Interviewer: The target is a DUF4351 domain-containing protein from an unclassified Nostoc, possibly just one domain of it: MKHPLSNVHYNYYDEKIGLHQGIQQGIQQGMQRQLVRLLQRRFGEIPQELVVRLEGESVEKLESLMDTAIAVNSLDEFLQSYN

The starting design is a 94-residue minibinder: SLIARMFRIARLALEAAEGDPEALEKLRKEAEKAREEVKDEDDFDEIREQLDEALDAIEKPGEPDFPDRLLKIAERFAAIFGGDGYEDLLEDLQ

The two are predicted to dock like this:
Amino acid sequence: MKHPLSNVHYNYYDEKIGLHQGIQQGIQQGMQRQLVRLLQRRFGEIPQELVVRLEGESVEKLESLMDTAIAVNSLDEFLQSYN
Amino acid sequence: SLIARMFRIARLALEAAEGDPEALEKLRKEAEKAREEVKDEDDFDEIREQLDEALDAIEKPGEPDFPDRLLKIAERFAAIFGGDGYEDLLEDLQ
Repeated sequence: MKHPLSNVHYNYYDEKIGLHQGIQQGIQQGMQRQLVRLLQRRFGEIPQELVVRLEGESVEKLESLMDTAIAVNSLDEFLQSYN
Repeated sequence: SLIARMFRIARLALEAAEGDPEALEKLRKEAEKAREEVKDEDDFDEIREQLDEALDAIEKPGEPDFPDRLLKIAERFAAIFGGDGYEDLLEDLQ
């Protein structure tokens, strides 16, 4: 018997990978949004280049940066720790 | 802080669902800490429910739906962060 439906169906592994990637993207985007908001609340306007750089960071890095953003006393201090 | 812990819980749930046993142990510890931090907070009922679900799932790692339960936990916490629901509340607990 042939597998004619394999060309019409997405693979269930592909579906599972897509769900996982969607969840990871949602976490990453939420963390970046909350980190930017925290920095803005604490330090006022922040450079757009920082916002864009944070959009490319991993969930694990954003987690660490959130702790940093709470601990520092200025945006300059945050940037020193980040770099 | 609680906001950083919520992000850590979401990440660890996703990693544990992928089969990382160290992530599972860390998830349990972080979920327990977060649960204690919000035990008396009136505005955190949904987060307490999600933390209770996470802790229940962690106690049952041999069940067939274990990875799916962890993915749902990660998804629900991601929805909180990706939406407008709890953002001000999380900032208030810093």

Where do they meet?

Designer: Binder helices 1, 4 and 5 lie against a helical target surface, where nonpolar Ile23, Ile27, Met31 and Met66 sit among charged residues such as Lys16, Arg37, Arg41 and Glu63. Below, mutations are the binder's and their contact partners the target's. All structures and binding effects are computed estimates that only experiments could confirm.

Interviewer: Glu91, on helix 5, touches Arg37 and forms a salt bridge with Arg41. Does the E91L variant retain less affinity than the starting design?

Designer: No, it is predicted to hold more, and becomes the running best. Leucine lies against Leu38 and Arg41, so nonpolar contact here seems worth more than the salt bridge.

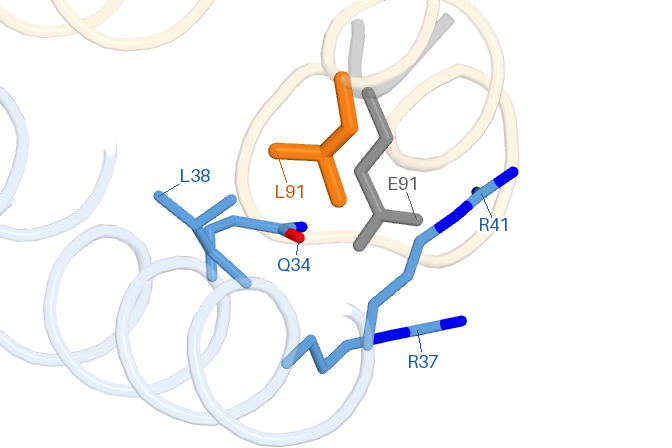
E91L near Gln34, Arg37, Leu38 and Arg41, with the old side chain gray, the new one orange and target residues blue. These views use one predicted model apiece and draw its polar contacts as dashes; the description keeps to bonds found in a majority of the models.

Interviewer: Phe7, on helix 1, rests on Gly30, Met31 and Gln34. Does F7W bring about stronger binding?

Designer: Yes, stronger binding is predicted, and we keep it. Tryptophan also reaches Ile27 and Met66 and hydrogen-bonds to Gln34. Gly30 has no side chain, which probably leaves room for the larger ring.

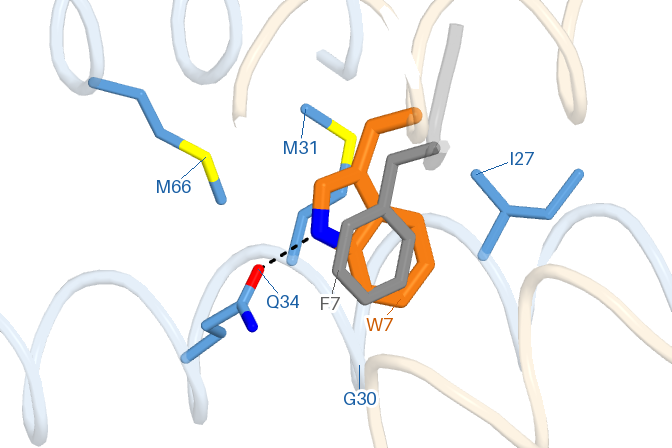
F7W with target Ile27, Gly30, Met31, Gln34 and Met66.

Interviewer: Ala10 touches Ile27, and the backbone of Phe81, on helix 4, hydrogen-bonds to Gln34. Can you tell me whether A10M with F81Y improves or worsens binding?

Designer: It worsens predicted binding greatly, leaving no reliable placement on the target. Both side chains grow, so crowding is plausible, but either could be responsible.

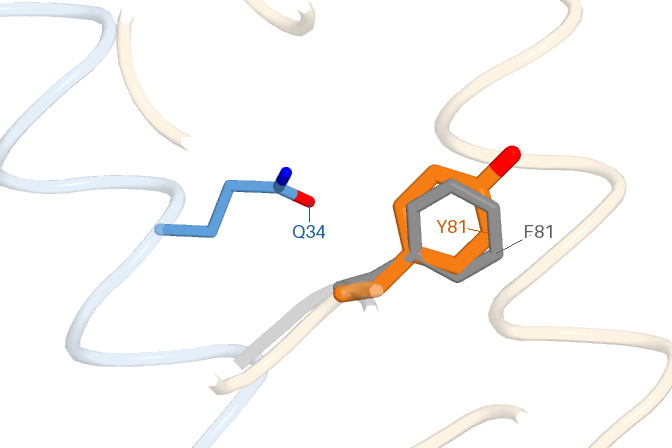
F81Y near target Gln34, with the variant laid onto the earlier design's pose.

Interviewer: Phe81 has that backbone bond, and Asp88 pairs with Arg41. Can I order F81L with D88E without worrying about losing binding?

Designer: Yes, binding is expected to improve, and both carry forward. Both interactions persist, while the binder's Leu91 gains Ile70. Glutamate's longer reach may help, but the mutations' effects can't be separated.

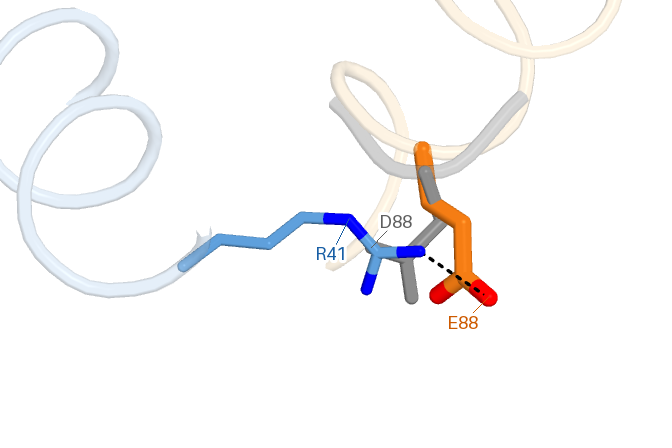
D88E with target Arg41.

Interviewer: Ala78 touches Ile27, Gly83 in a loop grazes Arg37, and Glu87 meets Gln34 and pairs with Arg37. Does the A78Q, G83Q, E87V variant retain less affinity than the running best?

Designer: No, about the same is predicted, so the running best stays. Gln78 adds Gly26, Gln83 still only grazes Arg37, and Val87 trades the salt bridge for contact with Leu38. Gains and losses may cancel.

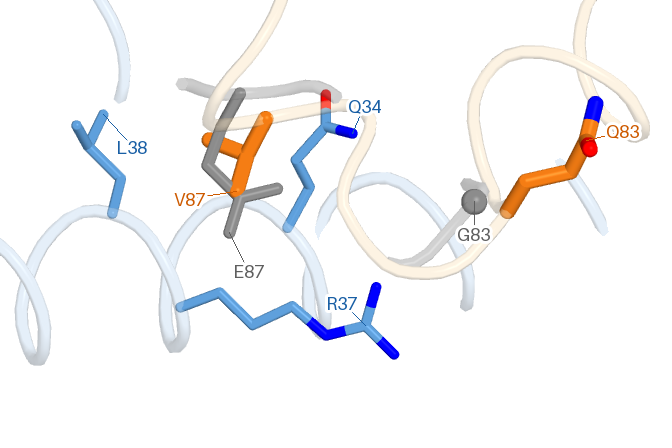
E87V and G83Q with target Gln34, Arg37 and Leu38.

Interviewer: Glu15 sits near the target's Glu60, Glu36 on helix 2 has no lasting contact, and Leu71 leans on His20 and Ile23. Do E15R, E36D and L71A together bring about stronger binding?

Designer: Yes, the prediction is stronger, making this the running best. Arg15 and Asp36 make no lasting contact, and Ala71 only brushes its partners. Elsewhere, the binder's Ile3 gains Leu38 and Ile70. Relieving repulsion near Glu60 could help, though no mutation is isolated.

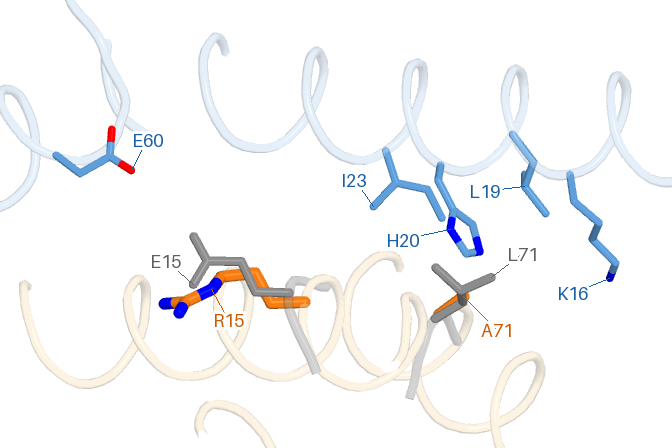
L71A and E15R with target Lys16, Leu19, His20, Ile23 and Glu60.

Interviewer: Arg8 lies against Glu63 in a salt bridge. Does R8V improve or worsen binding?

Designer: It worsens it sharply in the prediction. Valine still touches Glu63 but cannot pair with its charge, and the binder's Arg11 loses some packing too. This acidic patch appears to need a positive partner.

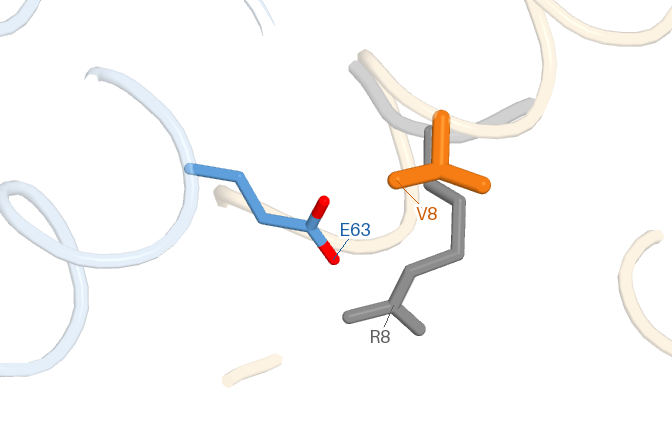
R8V with target Glu63.

Interviewer: Ala4 skims Glu63 and Asp67, Ala71 skims His20 and Ile23, and Leu91 contacts Leu38 and Ile70. Can I order A4E, A71Y and L91I together without losing binding?

Designer: No, predicted binding drops steeply. Glu4 hydrogen-bonds to the backbone of Asp67 but brings like charges together. Tyr71 meets Leu19 and Ile23, and Ile91 leaves its nonpolar partners for Arg41. Repulsion and lost packing could both contribute.

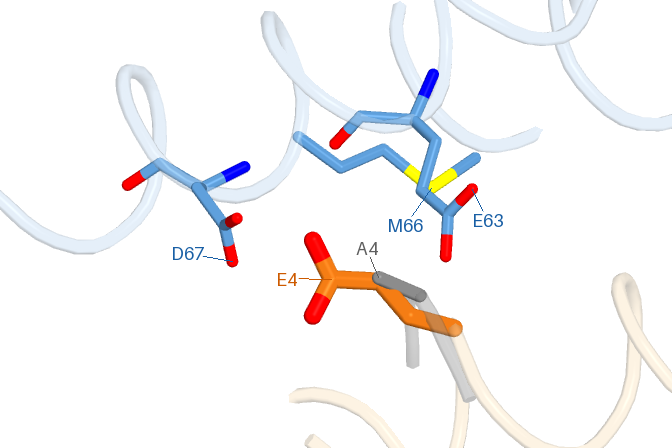
A4E with target Glu63, Met66 and Asp67.

Interviewer: Trp7 spans Ile27, Gly30, Met31, Gln34 and Met66. Does W7Q retain less affinity than the running best?

Designer: Yes, far less is predicted, and no dependable bound arrangement emerges. Glutamine can hydrogen-bond, but presumably cannot replace the ring's broad nonpolar surface.

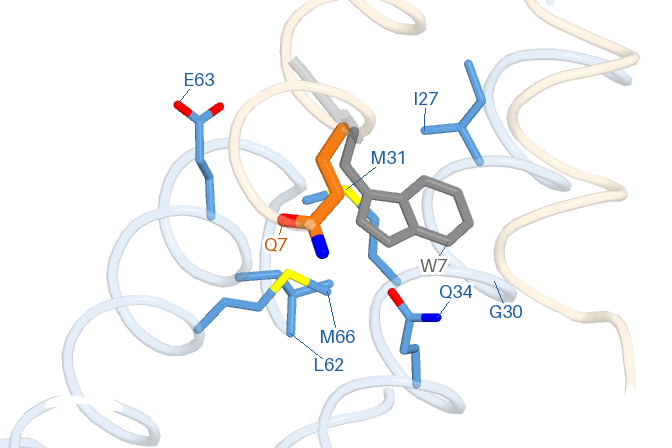
W7Q laid onto the earlier design's pose, near target Ile27, Gly30, Met31, Gln34 and Met66.

Interviewer: Glu88 pairs with Arg41, Leu90 grazes Gln34, and Leu91 sits against Leu38 and Ile70. Do E88K, L90R and L91Q bring about stronger binding?

Designer: No, modelled binding weakens drastically, and the binder's position becomes uncertain. Helix 5 turns more positive near the target's arginines while losing nonpolar side chains, and either could explain it.

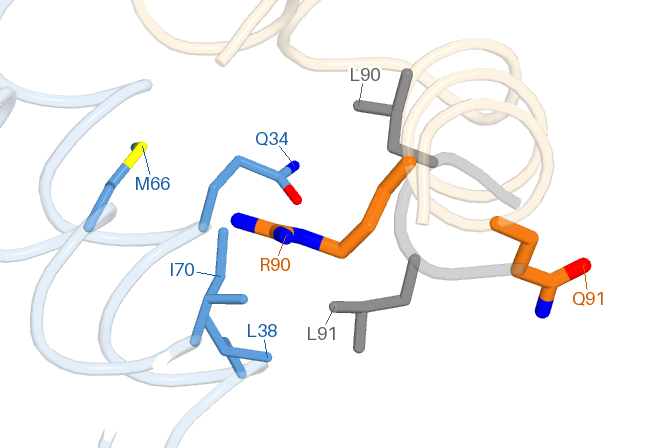
L90R and L91Q with target Gln34, Leu38, Met66 and Ile70.

Interviewer: Asp68 forms a salt bridge with Lys16, and Ala71 lightly touches His20 and Ile23. Can you tell me whether D68T with A71V improves or worsens binding?

Designer: The pair is predicted to worsen it. Thr68 holds no lasting contact, while Val71 presses against His20. The lost salt bridge is a plausible cause, as is the added bulk.

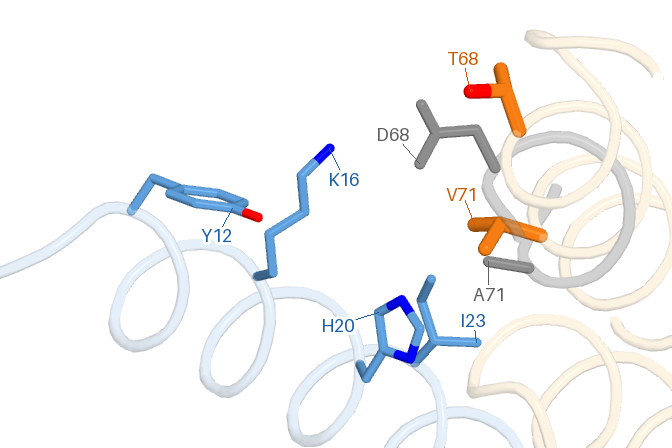
A71V and D68T with target Tyr12, Lys16, His20 and Ile23.

Interviewer: Trp7 covers the patch around Met31 and hydrogen-bonds to Gln34. Can I order the reversion W7F without worry?

Designer: No, a large drop is expected. Phenylalanine keeps Gly30, Met31 and Gln34 but loses Ile27, Met66 and the hydrogen bond, and the binder's Ile3 slips off Leu38 and Ile70. Being aromatic apparently isn't enough.

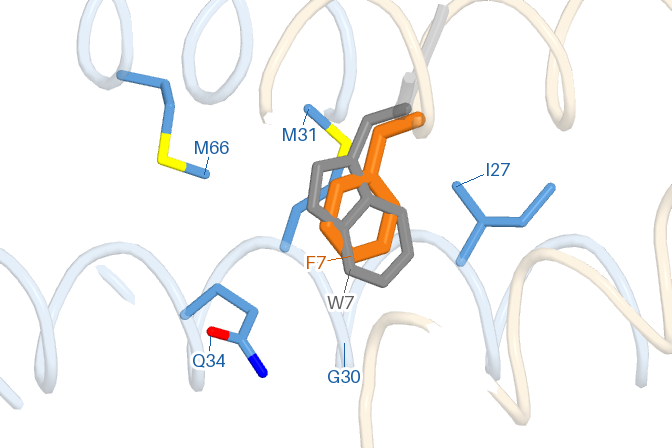
W7F with target Ile27, Gly30, Met31, Gln34 and Met66.

Interviewer: With that same tryptophan stretching from Ile27 to Met66, does W7V retain less affinity?

Designer: Yes, much less, by the prediction. Valine reaches only Met31. It is nonpolar, but probably too small to fill the space.

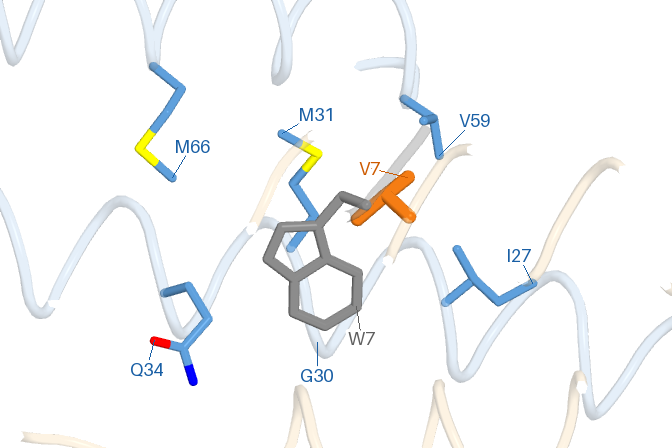
W7V with target Ile27, Gly30, Met31, Gln34, Val59 and Met66.

Interviewer: Glu87 touches Gln34 and pairs with Arg37. Does E87Y bring about stronger binding?

Designer: No, predicted binding weakens. Tyrosine adds Leu38 and a hydrogen bond to Arg37's backbone, but the salt bridge goes and the binder's Ile3 loses Leu38, Met66 and Ile70. Since the Val87 variant managed without that bridge, the ring's bulk may be the problem.

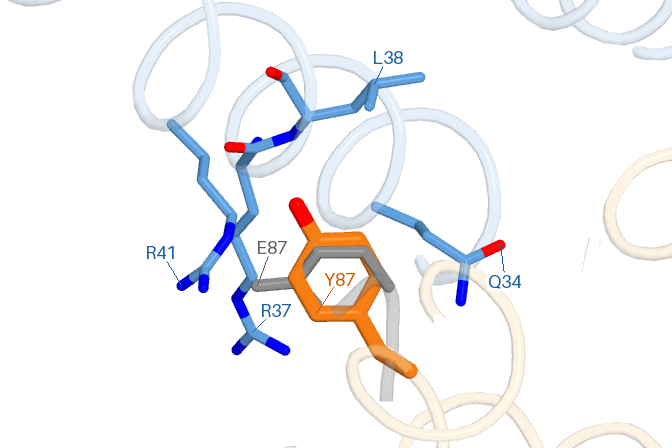
E87Y with target Gln34, Arg37, Leu38 and Arg41.

Interviewer: Arg11 lies along Met31 and Val59 and pairs with Glu60 and Glu63, while Leu90 grazes Gln34. Does R11M with L90R improve or worsen binding?

Designer: It worsens it severely in the model. Met11 contacts Gln24, Ile27 and Val59 but forms no salt bridges, and Arg90 merely grazes Gln34. I suspect the missing charge at position 11, though L90R may share the blame.

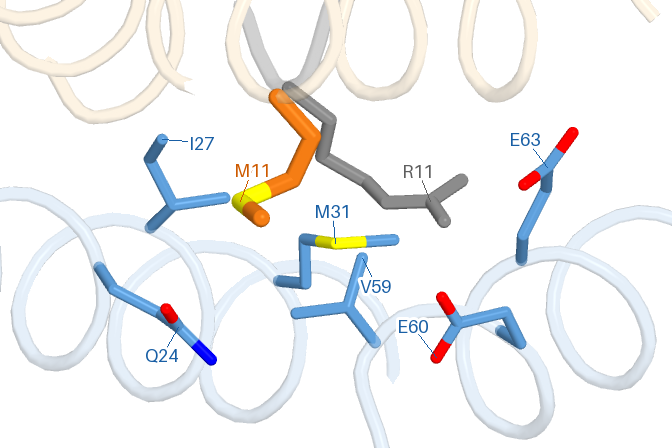
R11M with target Gln24, Ile27, Met31, Val59, Glu60 and Glu63.

Interviewer: Ala10 rests on Ile27, and Asp84, in a loop, brushes Arg37. Can I order A10E with D84Y without losing binding?

Designer: No, predicted binding falls heavily, with no trustworthy pose. As with the Met10 variant, a larger residue may not fit against Ile27, but both cases include a second mutation.

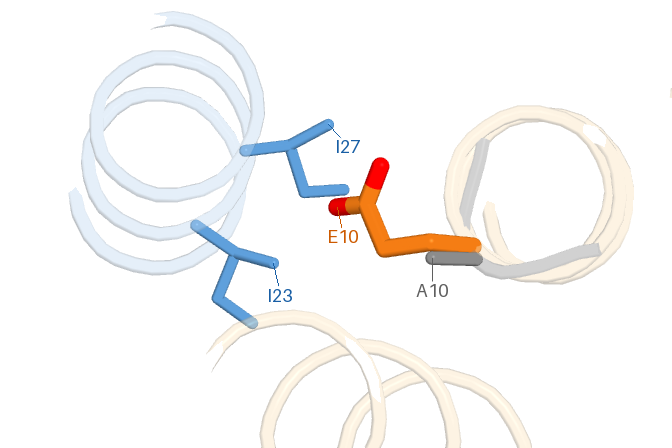
A10E near target Ile23 and Ile27, with the variant laid onto the earlier design's pose.

Interviewer: Ala4 skims Glu63 and Asp67, and Glu87 meets Gln34 and pairs with Arg37. Does the A4K, E87H variant retain less affinity?

Designer: Yes, far less is predicted. Lys4 gains a salt bridge with Asp67, but the binder's Ser1 loses its hydrogen bonds to that residue, and His87 only touches Arg37. Variants with either charge at position 4 fare badly, hinting at a size limit, though neither isolates it.

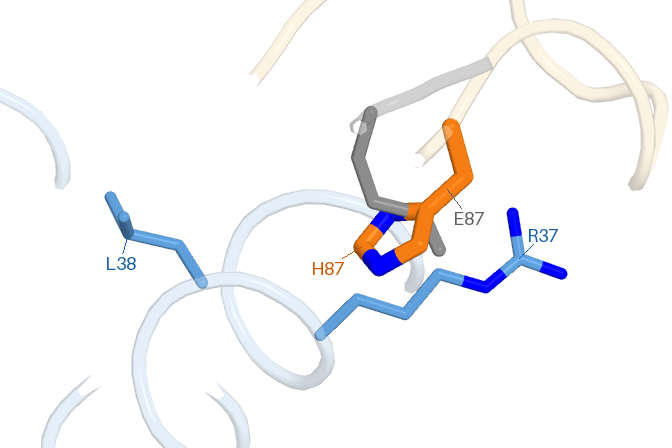
E87H with target Arg37 and Leu38, the old binder laid onto the new pose.

Interviewer: Ala78, on helix 4, touches Ile27. Does A78V bring about stronger binding?

Designer: No, predicted binding roughly matches the running best, which stays. Valine adds Gly26, as glutamine did, so there seems to be spare room but little to gain.

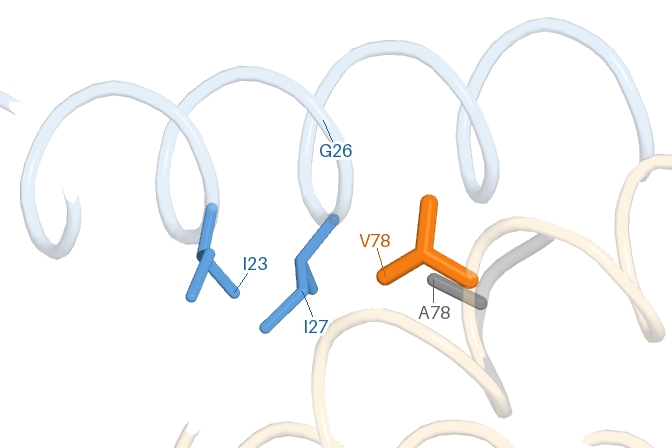
A78V with target Ile23, Gly26 and Ile27.

Interviewer: Asp68 pairs with Lys16, and Glu75 lies against Ile23. Can you tell me whether D68E with E75S improves or worsens binding?

Designer: Neither; the prediction looks neutral, and the pair isn't carried forward. Glu68 keeps the salt bridge and Ser75 still touches Ile23, which likely explains it.

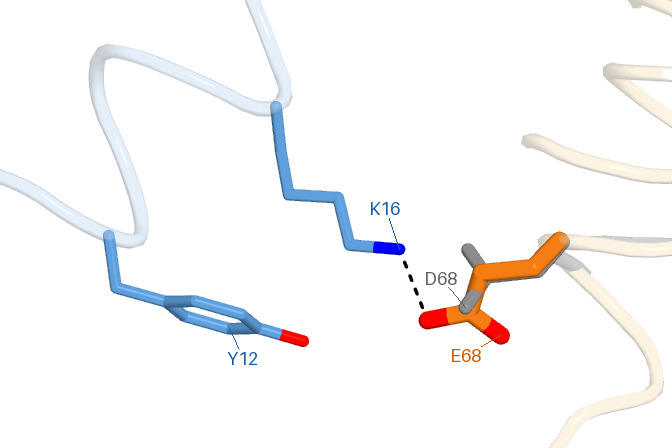
D68E with target Tyr12 and Lys16.

Interviewer: Which design is best overall?

Designer: The one carrying F7W, E15R, E36D, L71A, F81L, D88E and E91L. It has a confidently modelled interface and is predicted to bind far better than the start.

Its sequence is: SLIARMWRIARLALRAAEGDPEALEKLRKEAEKARDEVKDEDDFDEIREQLDEALDAIEKPGEPDFPDRLAKIAERFAAILGGDGYEELLLDLQ

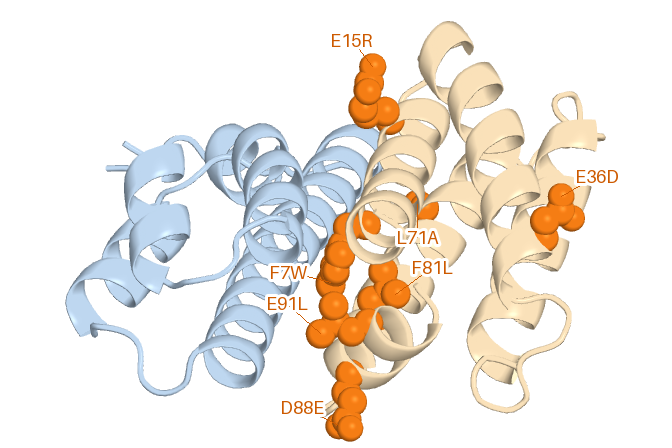
The final complex, with the target pale blue, the binder pale orange and side chains that differ from the start as orange spheres.

Interviewer: What does this target want from a binder?

Designer: The predictions favor tryptophan at binder position 7, covering the target's Ile27, Gly30, Met31 and Met66 and hydrogen-bonding to Gln34. They also favor nonpolar contact with Leu38 and Ile70, supplied by the binder's Leu91 and Ile3. Around that, charges complement the target: Arg8 and, less certainly, Arg11 face the Glu60 and Glu63 patch, while acids at 68, 87 and 88 face Lys16, Arg37 and Arg41, though the one at 87 seems replaceable. Positions 75 and 78 look tolerant.

The predictions argue against shrinking Trp7, removing Arg8's charge or putting a bulky ring at 87. Combined mutations suggest, more tentatively, keeping positions 4, 10 and 71 small and avoiding added positive charge on helix 5.